A nanobody against an SMI1/KNR4 family protein

The target is an SMI1/KNR4 family protein from the bacterium Amycolatopsis, and the sequence used here may represent a single domain of it. Its binding site combines loops, strands and parts of helices, mixing acidic side chains with aromatic and aliphatic ones.

Target sequence: MSDEIWAALGATPLEEVRRRAAAIDEQTGITPVEVDGAERFAWNNGGGESAVWYFTPDGRALLLTFDHESDLNLYAEEDYAVQEALYRGVPEDLVRLVRDRPENYESLNLVDPETGAAIHYAGGVFWFDGERWARAEGFLDHCRREGLDPLSESGFAYCLGEYRFGEEFTR

Starting nanobody (VHH): QVQLQESGGGLVQAGGSLRLSCAVSGISVSDSTSYWYRQAPGKQRELVAIIATTGKRLYADSAKGRFTISRDNTKNTVYLQMDNLKPEDTAVYYCNAYIDKDDYWGQGTQVTVSS

Predicted structure:
Amino acid sequence: MSDEIWAALGATPLEEVRRRAAAIDEQTGITPVEVDGAERFAWNNGGGESAVWYFTPDGRALLLTFDHESDLNLYAEEDYAVQEALYRGVPEDLVRLVRDRPENYESLNLVDPETGAAIHYAGGVFWFDGERWARAEGFLDHCRREGLDPLSESGFAYCLGEYRFGEEFTR
Amino acid sequence: QVQLQESGGGLVQAGGSLRLSCAVSGISVSDSTSYWYRQAPGKQRELVAIIATTGKRLYADSAKGRFTISRDNTKNTVYLQMDNLKPEDTAVYYCNAYIDKDDYWGQGTQVTVSS
Repeated sequence: MSDEIWAALGATPLEEVRRRAAAIDEQTGITPVEVDGAERFAWNNGGGESAVWYFTPDGRALLLTFDHESDLNLYAEEDYAVQEALYRGVPEDLVRLVRDRPENYESLNLVDPETGAAIHYAGGVFWFDGERWARAEGFLDHCRREGLDPLSESGFAYCLGEYRFGEEFTR
Repeated sequence: QVQLQESGGGLVQAGGSLRLSCAVSGISVSDSTSYWYRQAPGKQRELVAIIATTGKRLYADSAKGRFTISRDNTKNTVYLQMDNLKPEDTAVYYCNAYIDKDDYWGQGTQVTVSS
């Protein structure tokens, strides 16, 4: 099931992925924004599960998924380097789309008032290099270390059901 | 069995303060991650604040410096102290508790901030 969704995403041209991300964003009433020339679209269920997409003008993309009910929920983790390490392997200019921006998706910039840190919470970290989707190296390393499935336990499989990749989409 | 009941909402002028309470029964707040969400008219429900089982607190950028989440384990109650309220804080506020792979929601309390 999760592997089928991953394969379907990979088989979908990026332009169609973007079109569906935009349609779902519009249907849910989330305002799309531009971040450093990239388009940001999002979905959430209003209860702790979300997908956030960035599409760059040069044909790359970043996908962040989150499920607050999974073991990739690091809200209780006191070493914030653990969360930030999930982004390792993603080009720095894509990661900068997430950081400290008022136009960002709000749950990606939660603030710890004791340290002043803003933490970019995501369970799943995925990116498109112009030719194919990849799971971020740090995200995969964390999942291997903790015995977690990167597709079924990151919010990916849950959230991407909304976009129906590999199926007809009439929106 | 498990119940979350919010209270403390109401009408307040901009710059004022309110304290919301979420009384919890059937589970222990000390074993739960507790959340405050809010939903303004015509908008998606959004996360405001988190208190983890460890007591660690995290805030959405829109709430930092103005809102404080806390809990009282003896009263099994979670609080949201809201200071320097603005009209854009007008919303229904919901508490949520997550424990053992289950979510529990309250029914919400209305906060209205007039100019």

Residues are numbered sequentially along each chain, not by an antibody numbering scheme. All the structures and binding effects described here are computed, and none is measured.

At the start, the nanobody's CDR2 lies across the target's loop from Tyr75 to Glu77 and the strand around Leu110 and Val111. CDR1 reaches the target's His68 and Tyr75, and CDR3 meets His68 and Glu69. Framework residues extend the interface to the target's Thr28, Gly46, Gly47 and Glu106. Each step mutates the nanobody and compares it with the parent sequence, meaning the highest-ranked design up to that point.

1. Arginine 57 to histidine in CDR2, together with aspartate 103 to lysine in CDR3, gives a large predicted loss. Position 57 only grazes the target, near Val111 to Pro113, before and after. The binder's Asp103 hydrogen-bonds to the target's His68 but sits near Glu69, another negative charge. Lys103 trades that hydrogen bond for one to the Gly47 backbone and forms salt bridges with Glu49 and Glu69. Elsewhere, the binder's Ile50 gains contact with the target's Leu110, while Leu58 loses Tyr75. The charge pairing looks attractive, so the contacts do not readily explain the loss, and neither mutation is kept.

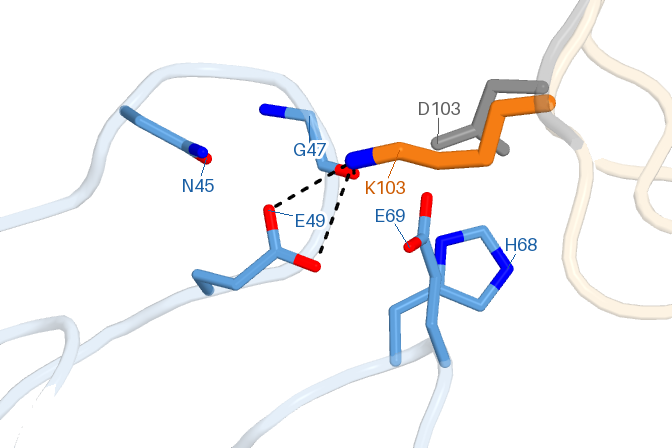
Aspartate 103 to lysine near the target's Gly47, Glu49, His68 and Glu69, with the old side chain gray, the new one orange and target residues blue. In every panel, a dashed line is a polar contact in that particular model; a bond that most other predictions lack is treated as absent in the text.

2. With threonine 33 to glutamate in CDR1, predicted affinity increases. Thr33 makes no lasting contact, whereas Glu33 hydrogen-bonds to the target's Asn73 and rests against Tyr75. The longer side chain probably reaches a partner that threonine cannot, and a carboxylate is a good acceptor for an asparagine amide. The binder's Tyr37 also gains contact with the target's Gly47, and Lys101 hydrogen-bonds to the Glu69 backbone. Glu33 joins the parent sequence.

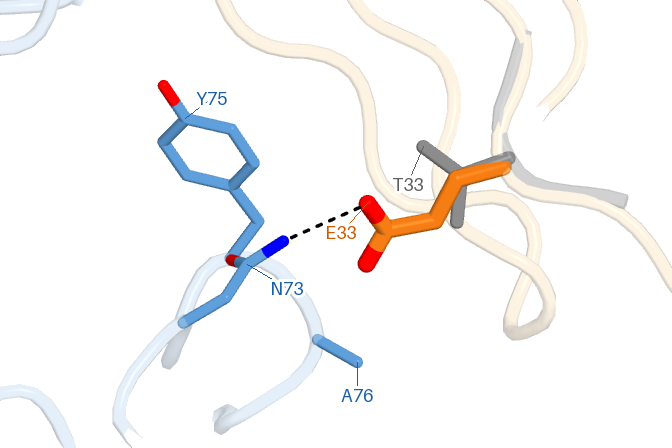
Threonine 33 to glutamate beside the target's Asn73, Tyr75 and Ala76.

3. Isoleucine 50 to alanine and alanine 52 to tryptophan, both in CDR2, are computed to be strongly unfavorable. In the parent sequence, Ile50 lies against the target's Tyr75 and Ala52 against Ala76. The variant cannot be placed reliably on the target, so its contacts are unknown. Alanine may leave a gap beside Tyr75, or tryptophan may be too bulky for the space by Ala76. The pair is discarded.

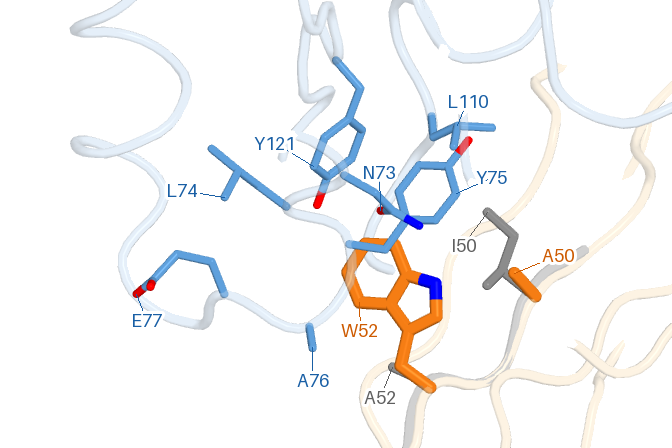
Isoleucine 50 to alanine and alanine 52 to tryptophan, overlaid on the earlier design's pose near the target's Tyr75, Ala76 and Leu110.

4. The variant combining arginine 57 to threonine with tyrosine 98 to leucine ranks higher. Thr57, like the arginine, only skims the target. In CDR3, Tyr98 touches the target's Glu69 and hydrogen-bonds to its backbone; Leu98 gives up that bond but lies against both His68 and Glu69. A compact nonpolar side chain may fit this loop better, though the credit cannot be divided between the mutations. The framework also shifts: Glu46, Ala60 and Asp61 come close to the target's Glu106, while Tyr37 and Gln44 lose contact with the target's Gly47 and Asn44, respectively. Both mutations are carried forward.

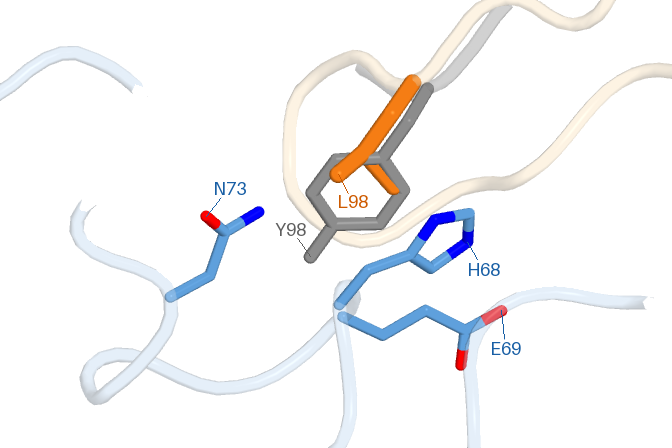
Tyrosine 98 to leucine beside the target's His68, Glu69 and Asn73.

5. For threonine 57 to leucine with leucine 58 to alanine, the predicted effect is strongly negative. The binder's Leu58 nestles among the target's Tyr75, Leu110, Asp112 and Tyr121, and Ala58 reaches only Leu110. Leu57 gains contact with the target's Pro113. The binder's Tyr35 and Lys56 form new hydrogen bonds to Asn73 and Tyr121, although Lys56 loses its bond to the Glu77 backbone. Emptying the largely hydrophobic space around position 58 plausibly outweighs these additions, and the parent sequence stays.

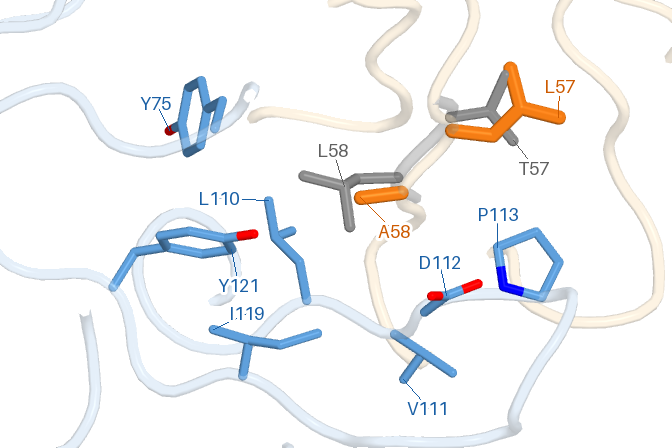
Threonine 57 to leucine and leucine 58 to alanine near the target's Tyr75, Leu110, Pro113 and Tyr121.

6. Leucine 58 to histidine plus aspartate 103 to leucine ranks far lower. No dependable complex emerges, leaving only the old contacts to reason from. Histidine would put a polar ring where leucine fits between the target's Tyr75, Leu110 and Tyr121. Leu103 would remove the repulsion from the target's Glu69, but also the hydrogen bond to His68. Either could be responsible, and both are dropped.

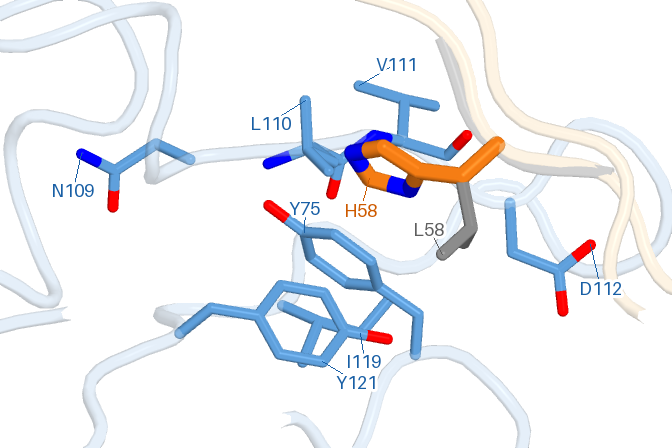
Leucine 58 to histidine, superimposed on the earlier design's pose among the target's Tyr75, Leu110, Asp112 and Tyr121.

7. Predicted affinity decreases sharply with glutamate 33 to methionine and threonine 57 to tyrosine. The binding mode becomes too uncertain to read. Methionine has no carboxylate to preserve Glu33's hydrogen bond with the target's Asn73, and tyrosine adds a large ring at the edge of the interface. Since the starting design has a defined pose without that bond, its removal may not be the whole explanation. The parent sequence is unchanged.

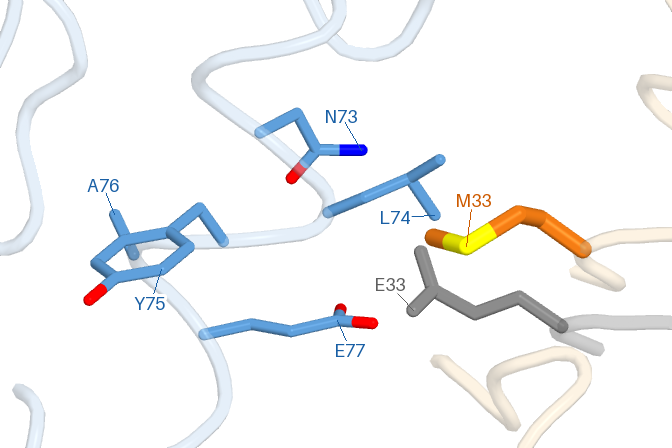
Glutamate 33 to methionine near the target's Asn73, Tyr75 and Ala76.

8. Threonine 53 to serine in CDR2 is computed to be essentially neutral. Neither side chain keeps a contact with the target, so removing a methyl group here probably changes little at the interface. Thr53 is retained.

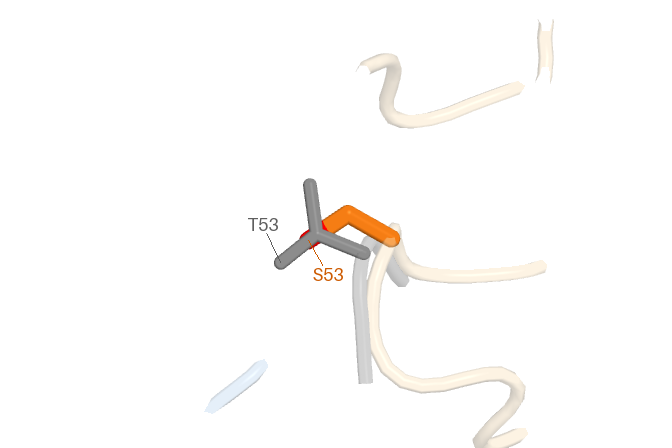
Threonine 53 to serine, with no target residue near enough to be drawn.

9. A large predicted loss follows leucine 58 to alanine combined with leucine 98 to alanine. Ala58 again touches only the target's Leu110, and Ala98 no longer holds on to His68 or Glu69. The binder's Glu33 slips off Tyr75, and Lys56 loses both Ala76 and its bond to the Glu77 backbone. A new hydrogen bond from the binder's Tyr35 to Asn73 apparently cannot make up for the thinner packing in two regions. Both leucines stay.

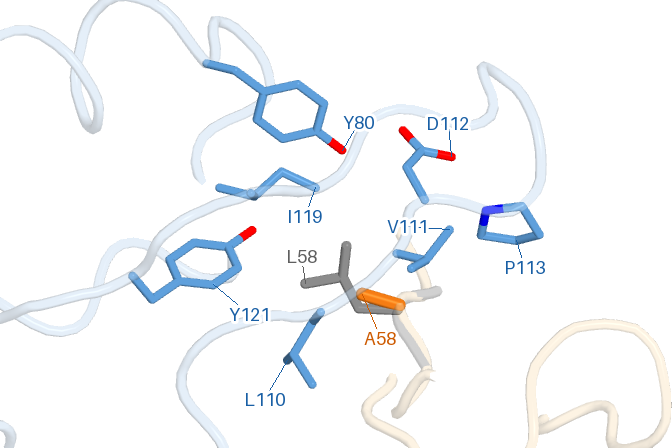
Leucine 58 to alanine near the target's Leu110, Asp112, Ile119 and Tyr121.

10. Tyrosine 35 to phenylalanine in CDR1, paired with leucine 58 to alanine, is computed to be highly unfavorable. Phe35 keeps the tyrosine's contacts with the target's His68 and Tyr75, whereas Ala58 loses Tyr75, Asp112 and Tyr121. The binder's Glu33 also leaves Tyr75, and the Asp61 backbone loses its hydrogen bond to the target's Glu106. Ala58 is the likelier cause, since it has now accompanied a large predicted loss with three different partners. Neither mutation is adopted.

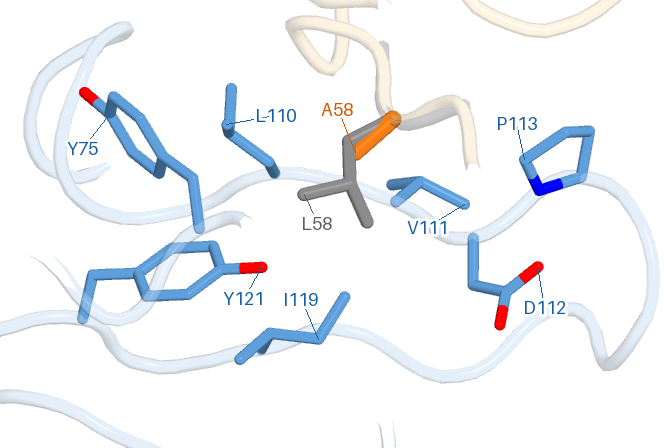
Leucine 58 to alanine among the target's Tyr75, Leu110, Asp112 and Tyr121.

11. The predicted effect of lysine 56 to phenylalanine with threonine 57 to aspartate is large and negative. In the parent sequence, Lys56 of CDR2 hydrogen-bonds to the backbone of the target's Tyr75 and Glu77 and lies against Ala76 and Tyr80. Phenylalanine cannot donate such bonds, and Asp57 would bring a negative charge near the target's Asp112. These explanations are tentative because the variant has no trustworthy pose. It is set aside.

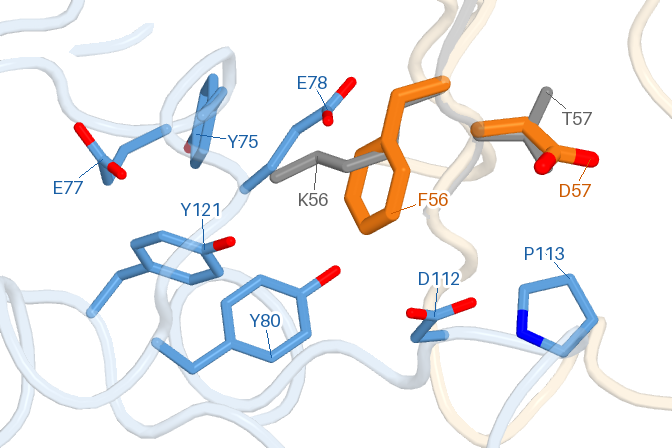
Lysine 56 to phenylalanine and threonine 57 to aspartate, placed on the earlier design's pose near the target's Tyr75, Glu77, Tyr80 and Asp112.

12. With lysine 56 to asparagine and leucine 98 to threonine, the design ranks much lower. Its placement on the target is again uncertain. Asparagine can donate hydrogen bonds, but it is uncharged and may be too short to reach the backbone of the target's Tyr75 and Glu77. Threonine offers His68 and Glu69 less nonpolar surface than leucine does. Lys56 and Leu98 remain.

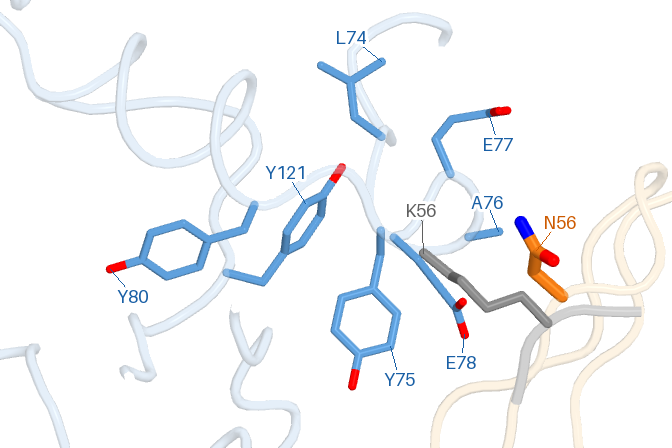
Lysine 56 to asparagine near the target's Tyr75, Ala76, Glu77 and Tyr80.

13. Alanine 52 to valine and tyrosine 59 to isoleucine, both in CDR2, produce a predicted gain. Val52 keeps the alanine's contact with the target's Ala76 and adds Tyr75. Ile59 preserves the main-chain hydrogen bond with the target's Val111 and the contact with Pro113. Valine may fill spare room, and isoleucine's preference for extended backbones may suit the pairing with Val111, but neither is tested alone. The gain comes even though the binder's Glu33 loses contact with Tyr75, Lys56 with Ala76, and Asp61 with Glu106. Both mutations enter the parent sequence.

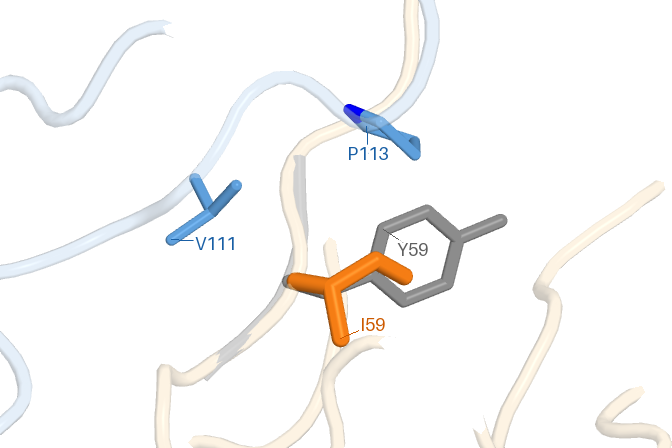
Tyrosine 59 to isoleucine beside the target's Val111 and Pro113.

14. Lysine 56 to methionine, on its own, makes predicted affinity decrease steeply. In the current parent sequence, Lys56 hydrogen-bonds to the target's Tyr80 as well as the backbone of Tyr75 and Glu77. Methionine has similar reach but no charged amino group, and the variant finds no reliable position on the target. This suggests that the lysine's tip is what matters, which also fits steps 11 and 12. The lysine is kept.

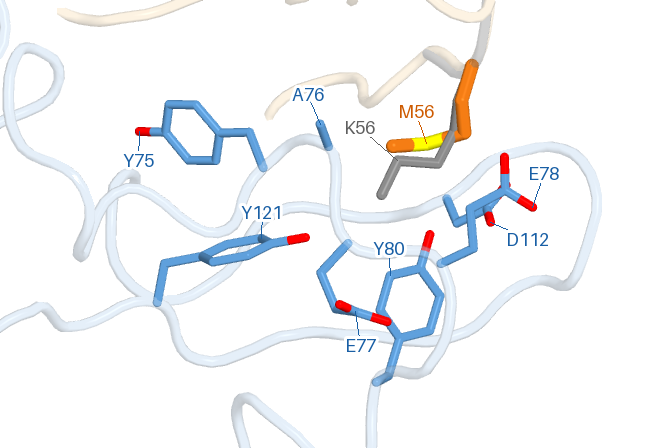
Lysine 56 to methionine, overlaid on the earlier design's pose near the target's Tyr75, Glu77 and Tyr80.

15. Tyrosine 35 to isoleucine with lysine 56 to asparagine brings a large predicted loss. Isoleucine removes the flat ring lying against the target's His68 and Tyr75, and asparagine removes the lysine's amino group. The resulting complex is too uncertain to interpret. Losing Lys56 could account for this by itself, so little can be concluded about position 35. The parent sequence stands.

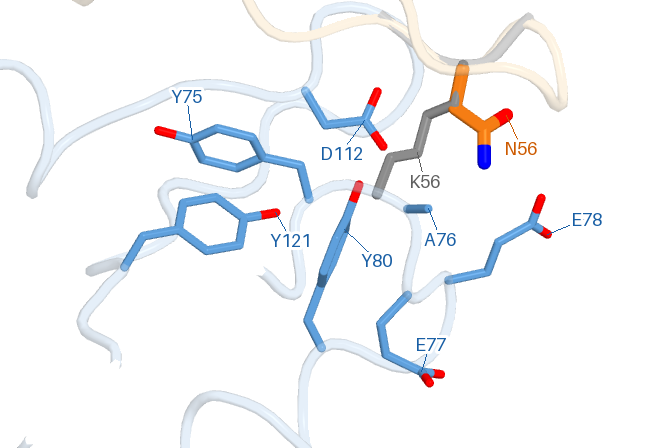
Lysine 56 to asparagine, superimposed on the earlier design's pose near the target's Tyr75, Glu77 and Tyr80.

16. Tyrosine 35 to phenylalanine alone leaves predicted affinity about the same. Both rings lie against the target's His68 and Tyr75, so the hydroxyl appears dispensable. Although the parent sequence has changed since step 10, this supports attributing that step's loss to Ala58. Tyr35 is retained.

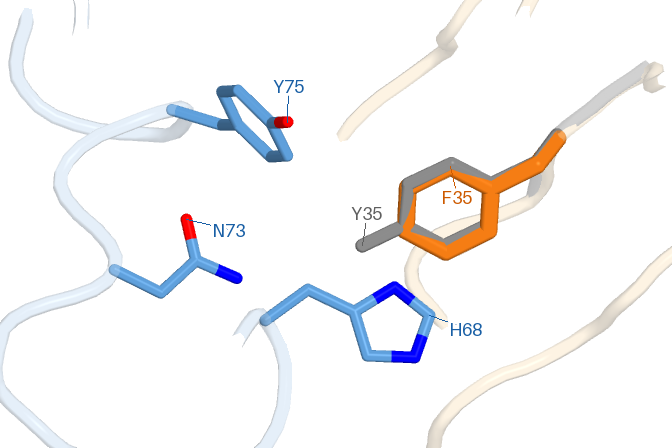
Tyrosine 35 to phenylalanine beside the target's His68, Asn73 and Tyr75.

The best design overall comes from step 13. It differs from the start by Glu33, Val52, Thr57, Ile59 and Leu98, ranks far higher, and has a confidently predicted interface.

Final nanobody: QVQLQESGGGLVQAGGSLRLSCAVSGISVSDSESYWYRQAPGKQRELVAIIVTTGKTLIADSAKGRFTISRDNTKNTVYLQMDNLKPEDTAVYYCNALIDKDDYWGQGTQVTVSS

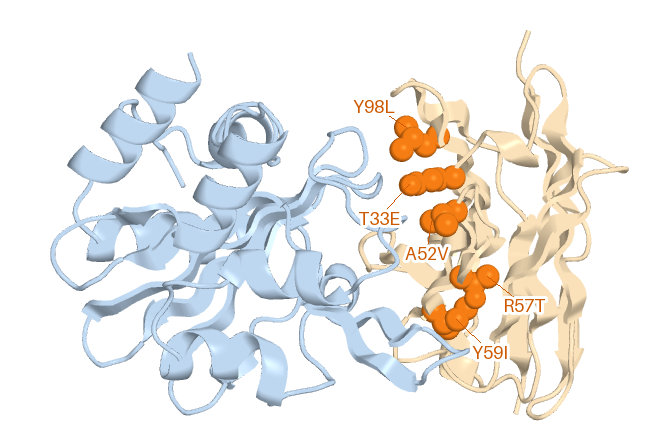
The whole final complex, with the target pale blue, the binder pale orange and the side chains that differ from the start shown as orange spheres.

For this target, the predictions favor a binder that surrounds Tyr75 and anchors the loop it belongs to. The clearest requirement is lysine at binder position 56, donating hydrogen bonds to the target's Tyr75 and Glu77 backbone and to Tyr80. Leucine at 58 fills the space between Tyr75, Leu110, Asp112 and Tyr121; every variant replacing it ranks far lower, though each carries a second mutation. Glutamate at 33 is favored for reaching the target's Asn73, and either tyrosine or phenylalanine at 35 serves against His68 and Tyr75.

Around these, the favored designs use moderately sized nonpolar side chains: Ile50 and Val52 by the target's Tyr75, Ile59 by Pro113 with its backbone bonded to Val111, and Leu98 against His68 and Glu69. The evidence for these comes only from paired mutations. Threonine is accommodated at the peripheral position 57, and threonine or serine does equally well at 53.

The predictions argue against removing the amino group at 56, putting a small or polar residue at 58, and combining a smaller residue at 50 with a bulky one at 52. They also give no support to replacing the binder's Asp103, which hydrogen-bonds to His68 despite the nearby Glu69. The target's acidic side chains invite new salt bridges, but the variant that forms them from position 103 ranks far lower, so added contacts alone are a poor guide to predicted affinity.